# Fitting a nanobody to a fungal Tudor domain

The surface this nanobody covers joins the target's N-terminal stretch, a short helix containing two prolines, and neighbouring strands and loops that mix charged and hydrophobic side chains. The target is the hypervirulence associated protein TUDOR domain-containing protein from Agaricomycetes.

Target sequence: MEIMVEYKKGDHVEYRPIAKGSDNVSHSTGEITNVTEEGGQTKYTIRNDNTGKETTYQPPNIVGRT

Starting nanobody: EVQLLESGGGEVQPGGSLRLSCAASGFIPNIISMSWYRQAPGKQREWVSVIFRSGGTFYAESVKGRFTISRDNAKNTLYLQMSSLRAEDTAVYYCTSLTRVDPPGRVFKDYWGQGTLVTVKP

Every structure, gain, loss and tie described here is estimated by computation rather than measured. Each variant is made from and compared with the reference, the best design so far. Numbering is sequential along each chain, not by an antibody scheme. Residues belong to the nanobody unless marked as the target's, and CDR1, CDR2 and CDR3 are its binding loops.

## Phe52 to His, Ser54 to Tyr, Val101 to Ala, Asp110 to Ala

Problem: What follows from changing two CDR2 side chains and trimming two in CDR3?

Solution: The variant is predicted to bind more weakly. In the reference, Phe52 rests against target Glu6, Tyr7 and Pro59, Ser54 hydrogen-bonds to target Glu6, and Asp110 forms a salt bridge with target Arg16. Disturbing any of these could matter, but the variant cannot be placed reliably.

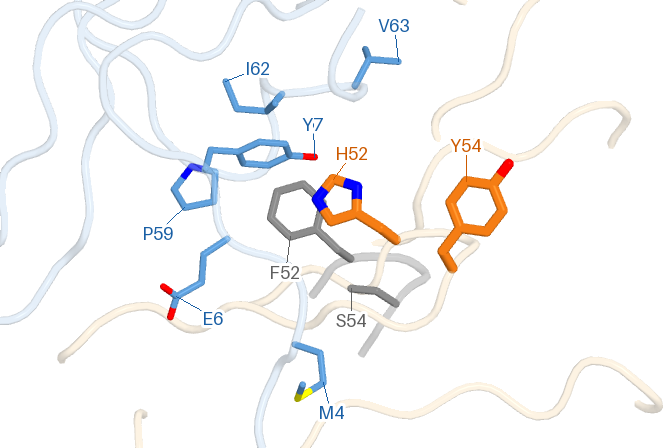
Phe52 to His and Ser54 to Tyr are shown near target Glu6, Tyr7 and Pro59, with old side chains gray, new ones orange and target residues blue. Dashes in these pictures mark polar contacts in a single prediction; the discussion ignores those that don't recur across predictions.

## Tyr59 to Asn, Val107 to Thr, Asp110 to Ile, Tyr111 to Asn

Problem: How do three small polar residues and an isoleucine fare across CDR2 and CDR3?

Solution: They underperform in silico, with no dependable pose. Of the four original residues, only Asp110 engages the target appreciably. Isoleucine cannot pair with the charge of target Arg16, making that swap the leading suspect.

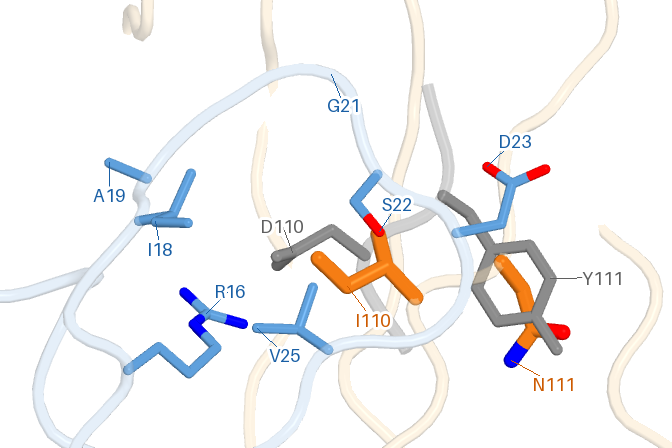
Asp110 to Ile and Tyr111 to Asn appear with target Arg16, Ser22 and Asp23.

## Phe52 to Tyr, Ser54 to Asn, Pro104 to Gly, Phe108 to Leu

Problem: Does replacing two loop phenylalanines, a serine and a proline make a difference?

Solution: Predicted binding is about the same, so the reference stays. Tyr52 hydrogen-bonds to the backbone of target Pro59 and Ile62, and Leu108 makes a backbone bond with target Val25. Lost packing by Phe58 and Leu98 may offset these gains.

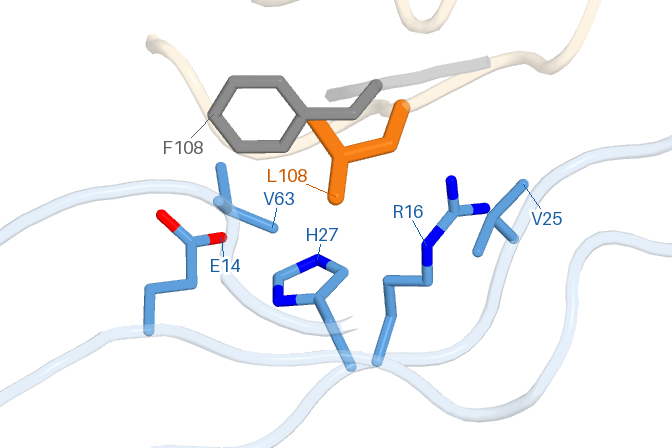
Phe108 to Leu is drawn among target Glu14, Val25, His27 and Val63.

## Phe58 to Leu, Phe108 to Leu

Problem: What if leucine replaces one ring in CDR2 and another in CDR3?

Solution: The result is a computed tie, and neither swap is kept. Phe58 lies against target Glu6, Thr42 and Pro59, and Phe108 against target Glu14, His27 and Val63. Leucine may preserve enough hydrophobic bulk, though its contacts here are uncertain.

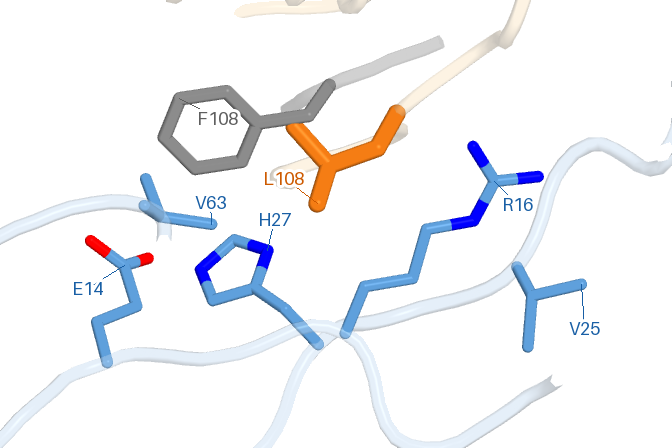
Target Arg16, His27 and Val63 accompany Phe108 to Leu.

## Ser35 to Asp, Phe58 to Leu, Tyr59 to Phe, Phe108 to Gly

Problem: How does glycine at 108 combine with a CDR1 acid and two CDR2 swaps?

Solution: This set is expected to hurt, and its placement is unresolved. Glycine removes the side chain that meets target His27 and Val63, while Asp35 may bury a charge near target Pro60.

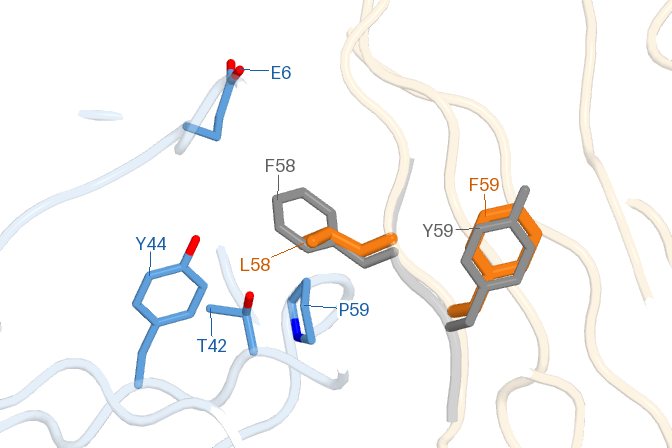
Phe58 to Leu and Tyr59 to Phe are shown with target Glu6, Thr42 and Pro59.

## Val107 to Leu, Phe108 to Leu

Problem: What do two adjacent leucines do in CDR3?

Solution: The variant is predicted to bind far more tightly and becomes the reference. Leu108 keeps the ring's contacts with target His27 and Val63 but exchanges target Glu14 for Val25. Arg100 gains a salt bridge to that glutamate, perhaps because the smaller side chain leaves room. Leu107 has no steady contact, yet Leu108 in other company gave only ties, so the credit belongs to the pair.

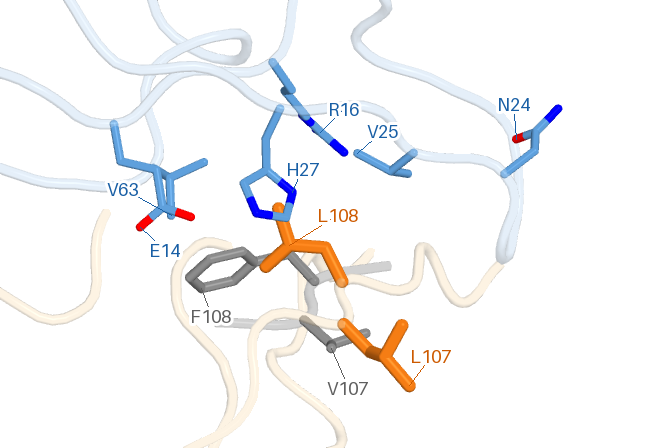
Val107 to Leu and Phe108 to Leu appear with target Glu14, Val25, His27 and Val63.

## Val50 to Leu, Ser54 to Tyr, Arg106 to Gln, Lys109 to Tyr

Problem: What comes of a bulkier CDR2 and a less positive CDR3?

Solution: It is a poorer predicted binder. Tyr54 reaches target Val5, but position 50 loses target Pro59, position 106 loses its backbone hydrogen bond with target His27, and position 109 leaves target Asp23. Together these losses plausibly outweigh the gain.

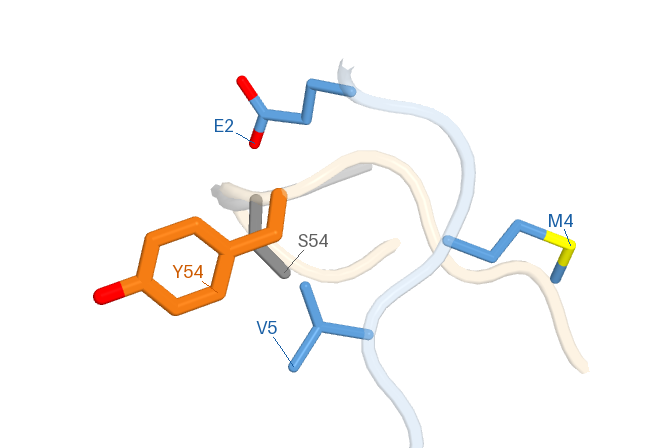
Ser54 to Tyr is drawn beside target Glu2, Met4 and Val5.

## Gly56 to Leu, Phe58 to Leu

Problem: Does it matter where CDR2 carries its hydrophobic bulk?

Solution: This redistribution is predicted to diminish binding. Leu56 spreads across target Met4 through Tyr7, but Leu58 loses target Thr42. Framework Glu61 also gives up a hydrogen bond to target Gln41 and approaches target Glu37, where like charges may repel.

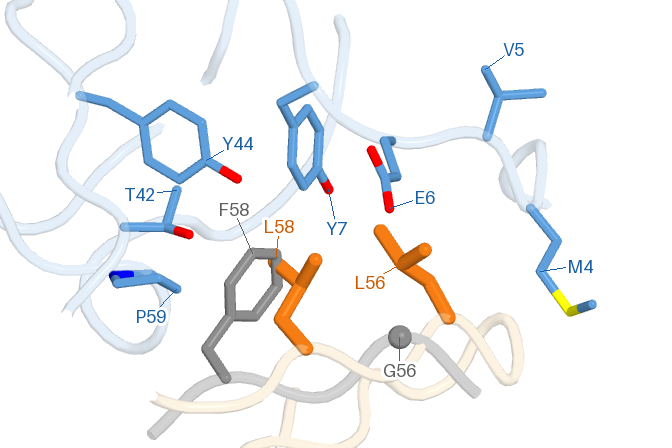
Gly56 to Leu and Phe58 to Leu are shown with target Met4 through Tyr7, Thr42 and Pro59.

## Phe58 to Asn, Leu108 to Lys

Problem: How do an amide and an amine serve in place of two hydrophobic groups?

Solution: Binding is predicted to be much weaker, and no reliable pose emerges. Phe58 covers target Pro59, and Leu108 covers target Val25 and Val63. Polar groups are costly to remove from water and probably suit these nonpolar partners poorly.

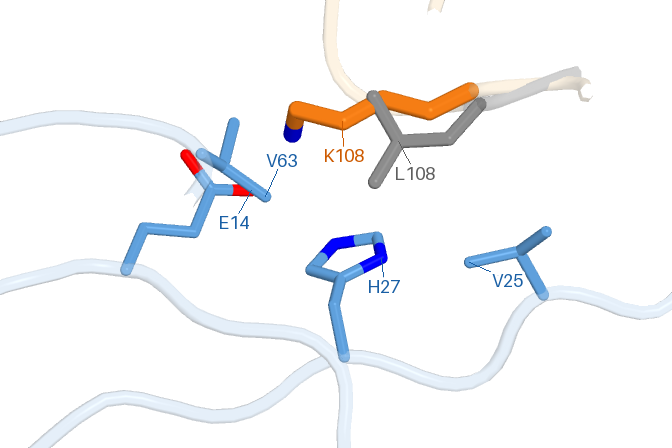
Leu108 to Lys is overlaid on the reference pose near target Glu14, Val25, His27 and Val63.

## Gly55 to Leu, Asp110 to Thr

Problem: What happens when CDR2 gains a side chain and CDR3 sheds an acid?

Solution: The variant underperforms badly in silico and cannot be confidently positioned. Asp110 pairs with target Arg16 and also contacts target Gly21 and Ser22. Threonine cannot supply the charge, although replacing flexible Gly55 could also strain CDR2.

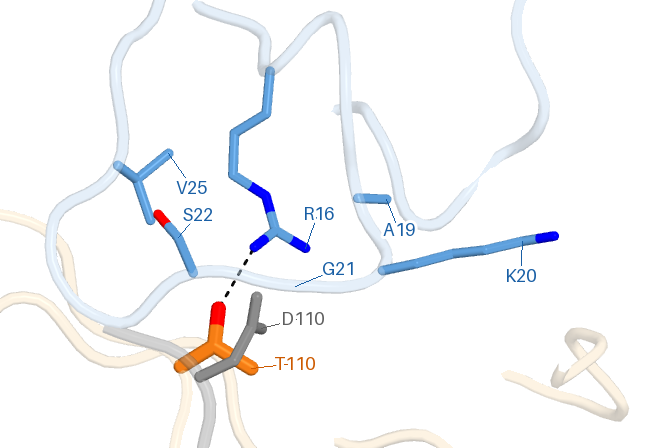
Asp110 to Thr appears with target Arg16, Gly21 and Ser22.

## Val50 to Ile, Arg100 to Tyr

Problem: What is the effect of an extra carbon in CDR2 and a new ring in CDR3?

Solution: The pair is expected to hurt. Ile50 keeps valine's contacts with target Pro59 and Pro60, while Tyr100 reduces the salt bridge with target Glu14 to a hydrogen bond. The missing charge is a likely cause, along with hydrogen bonds lost by Glu61 and Arg106.

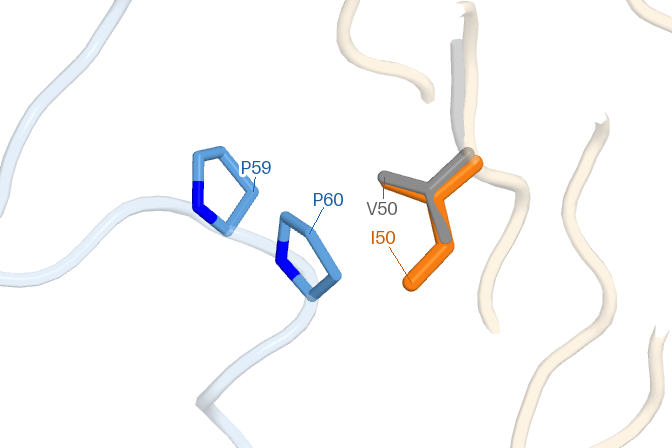
Val50 to Ile is shown beside target Pro59 and Pro60.

## Ile32 to Thr, Ser54 to Met, Arg100 to Gly, Arg106 to Gly

Problem: How do two CDR3 glycines fare alongside a swap in each other loop?

Solution: They make a far poorer predicted binder, with uncertain geometry. Gly100 cannot pair with target Glu14, and Thr32 offers target Val63 less hydrophobic surface. The glycines may also loosen CDR3.

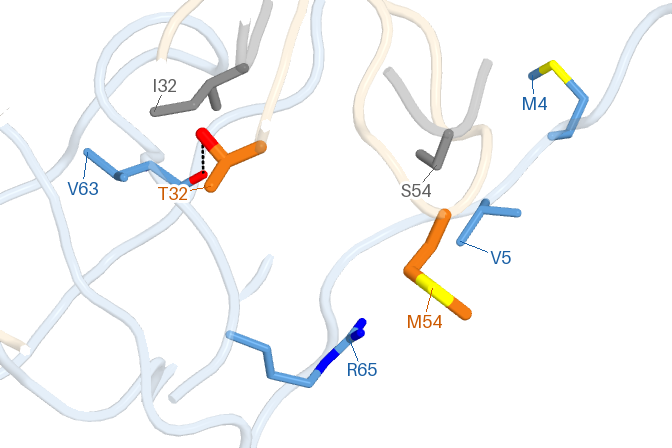
Ile32 to Thr and Ser54 to Met are drawn with target Met4, Val5 and Val63.

## Phe58 to Asp, Tyr59 to Pro

Problem: What do an acid and a proline do at the end of CDR2?

Solution: They are predicted to diminish binding sharply, leaving no trustworthy pose. Aspartate would put negative charge where Phe58 meets target Glu6, and proline may distort the nanobody's strand.

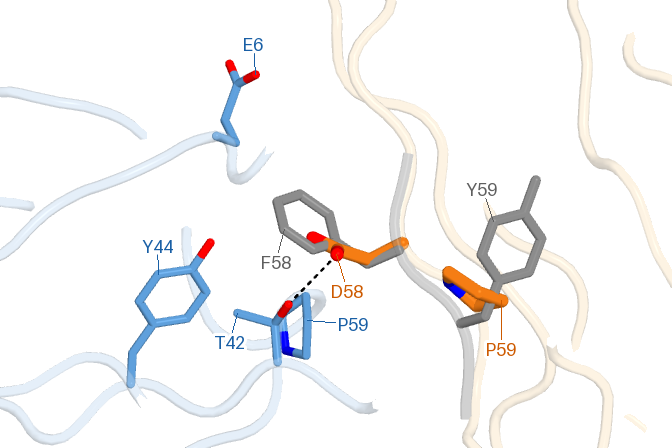
Phe58 to Asp and Tyr59 to Pro appear with target Glu6, Thr42 and Pro59.

## Ile32 to Phe, Arg106 to Thr, Leu108 to Trp, Lys109 to Asn

Problem: How does the nanobody respond to two added aromatics and two fewer charges?

Solution: It is predicted to bind much more weakly. Ile32 and Leu108 both touch target Val63, so enlarging both may crowd that spot. With no settled pose, the swaps at 106 and 109 remain suspects too.

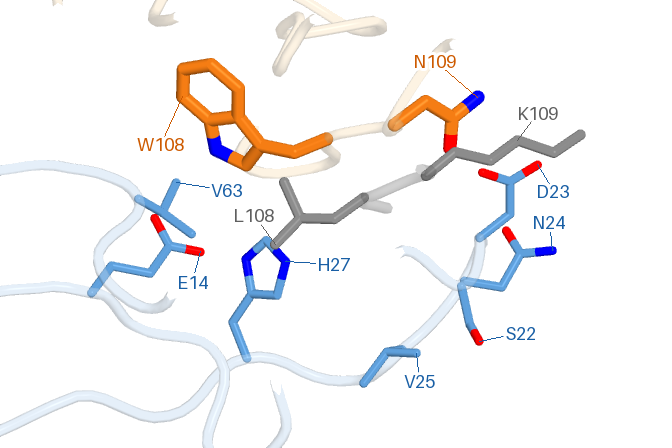
Leu108 to Trp and Lys109 to Asn are shown with target Asp23, Val25, His27 and Val63.

## Phe52 to Met, Leu98 to Glu, Arg100 to His, Arg106 to Gln

Problem: What results from a more negative CDR3 plus methionine in CDR2?

Solution: The variant greatly underperforms in silico, and its contacts cannot be assigned. Glu98 might seem a match for target Arg16, which Leu98 lies against. However, mostly neutral histidine probably forfeits the salt bridge to target Glu14, and Met52 removes the ring touching target Ile62.

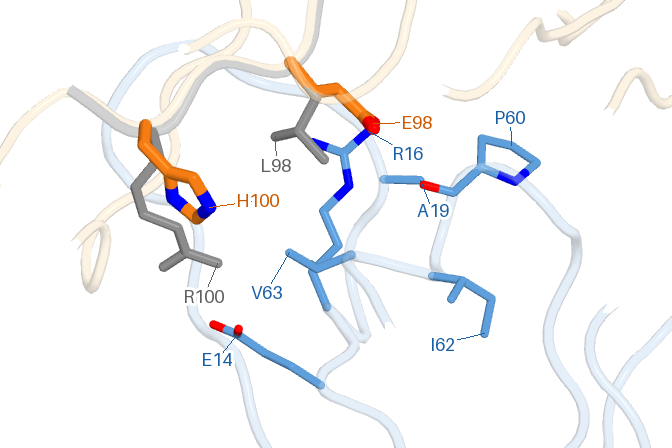
Leu98 to Glu and Arg100 to His are overlaid on the reference pose near target Glu14 and Arg16.

## Phe52 to Tyr, Phe58 to Leu, Val101 to Thr, Arg106 to Tyr

Problem: How do tyrosines in CDR2 and CDR3 combine with leucine and threonine?

Solution: This variant outperforms the reference in silico and replaces it. Tyr52 hydrogen-bonds to the backbone of target Pro59, Thr101 bonds to target Asn24, and Tyr106 lies against target His27 with a backbone bond. Leu58 again loses target Thr42, but the pose shifts, bringing Ser35 and Tyr37 onto target Pro60. No single swap can claim the gain.

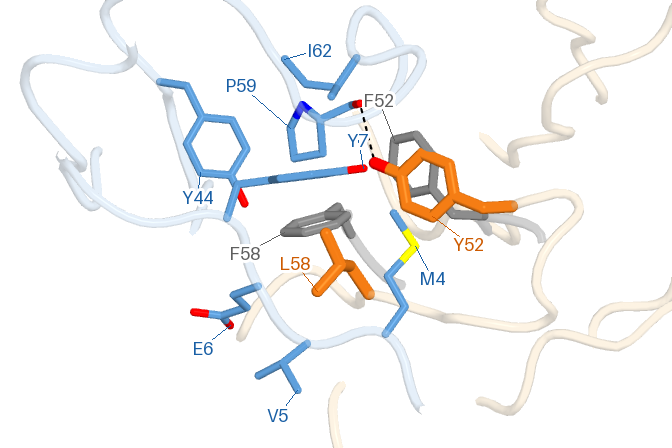
Phe52 to Tyr and Phe58 to Leu are drawn with target Met4, Glu6, Tyr7 and Pro59.

## Val50 to Pro, Gly56 to Leu, Thr101 to Val, Lys109 to Ser

Problem: What if CDR2 takes proline and leucine while CDR3 regains valine and shortens a lysine?

Solution: The swaps are predicted to boost binding, and all are kept. Leu56 covers target Met4 through Tyr7, where glycine hardly reached. Val101 cannot keep threonine's hydrogen bond to target Asn24, but Ser109 supplies one. Pro50 only grazes the target prolines, while framework Trp47 adds contacts with target Gln41, Thr42 and Gln58. Leu56 also appeared in a losing variant, so its value may depend on context.

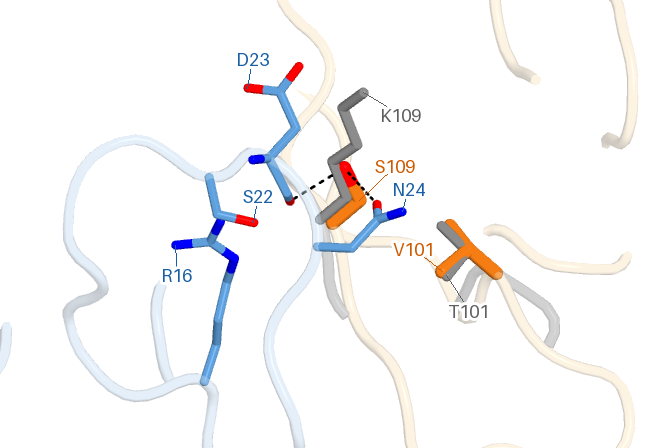
Thr101 to Val and Lys109 to Ser appear with target Ser22, Asp23 and Asn24.

## The resulting design and what the target wants

This last variant is the overall best: EVQLLESGGGEVQPGGSLRLSCAASGFIPNIISMSWYRQAPGKQREWVSPIYRSGLTLYAESVKGRFTISRDNAKNTLYLQMSSLRAEDTAVYYCTSLTRVDPPGYLLSDYWGQGTLVTVKP

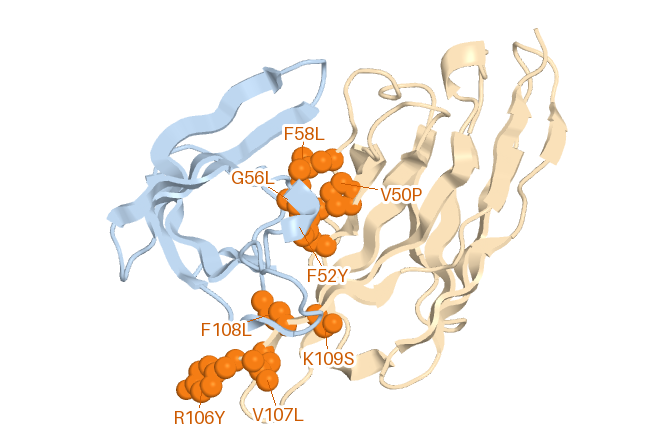
The whole complex shows the target in pale blue and the nanobody in pale orange, with side chains that differ from the start as orange spheres.

The design carries Pro50, Tyr52, Leu56, Leu58, Tyr106, Leu107, Leu108 and Ser109. It is a far better predicted binder than the start, with a moderately confident modelled interface. Because swaps always came in groups, preferences at single positions are inferences.

The predictions favor hydrophobic and aromatic cover for target Pro59, Pro60 and the N-terminal stretch, supplied by Tyr37, Trp47, Tyr52, Leu56 and leucine or phenylalanine at 58. Tyrosine at 52 adds a hydrogen bond to the target backbone. In CDR3 they favor complementary charges, with Arg100 facing target Glu14 and Asp110 facing target Arg16. Tyr106, Leu107 and Leu108 line target Val25 through His27, Ser109 bonds to target Asn24, and Ile32 and Leu98 cover target Val63.

They disfavor removing either salt bridge, putting asparagine or aspartate at 58, and filling 108 with glycine, lysine or tryptophan instead of a medium-sized hydrophobic side chain.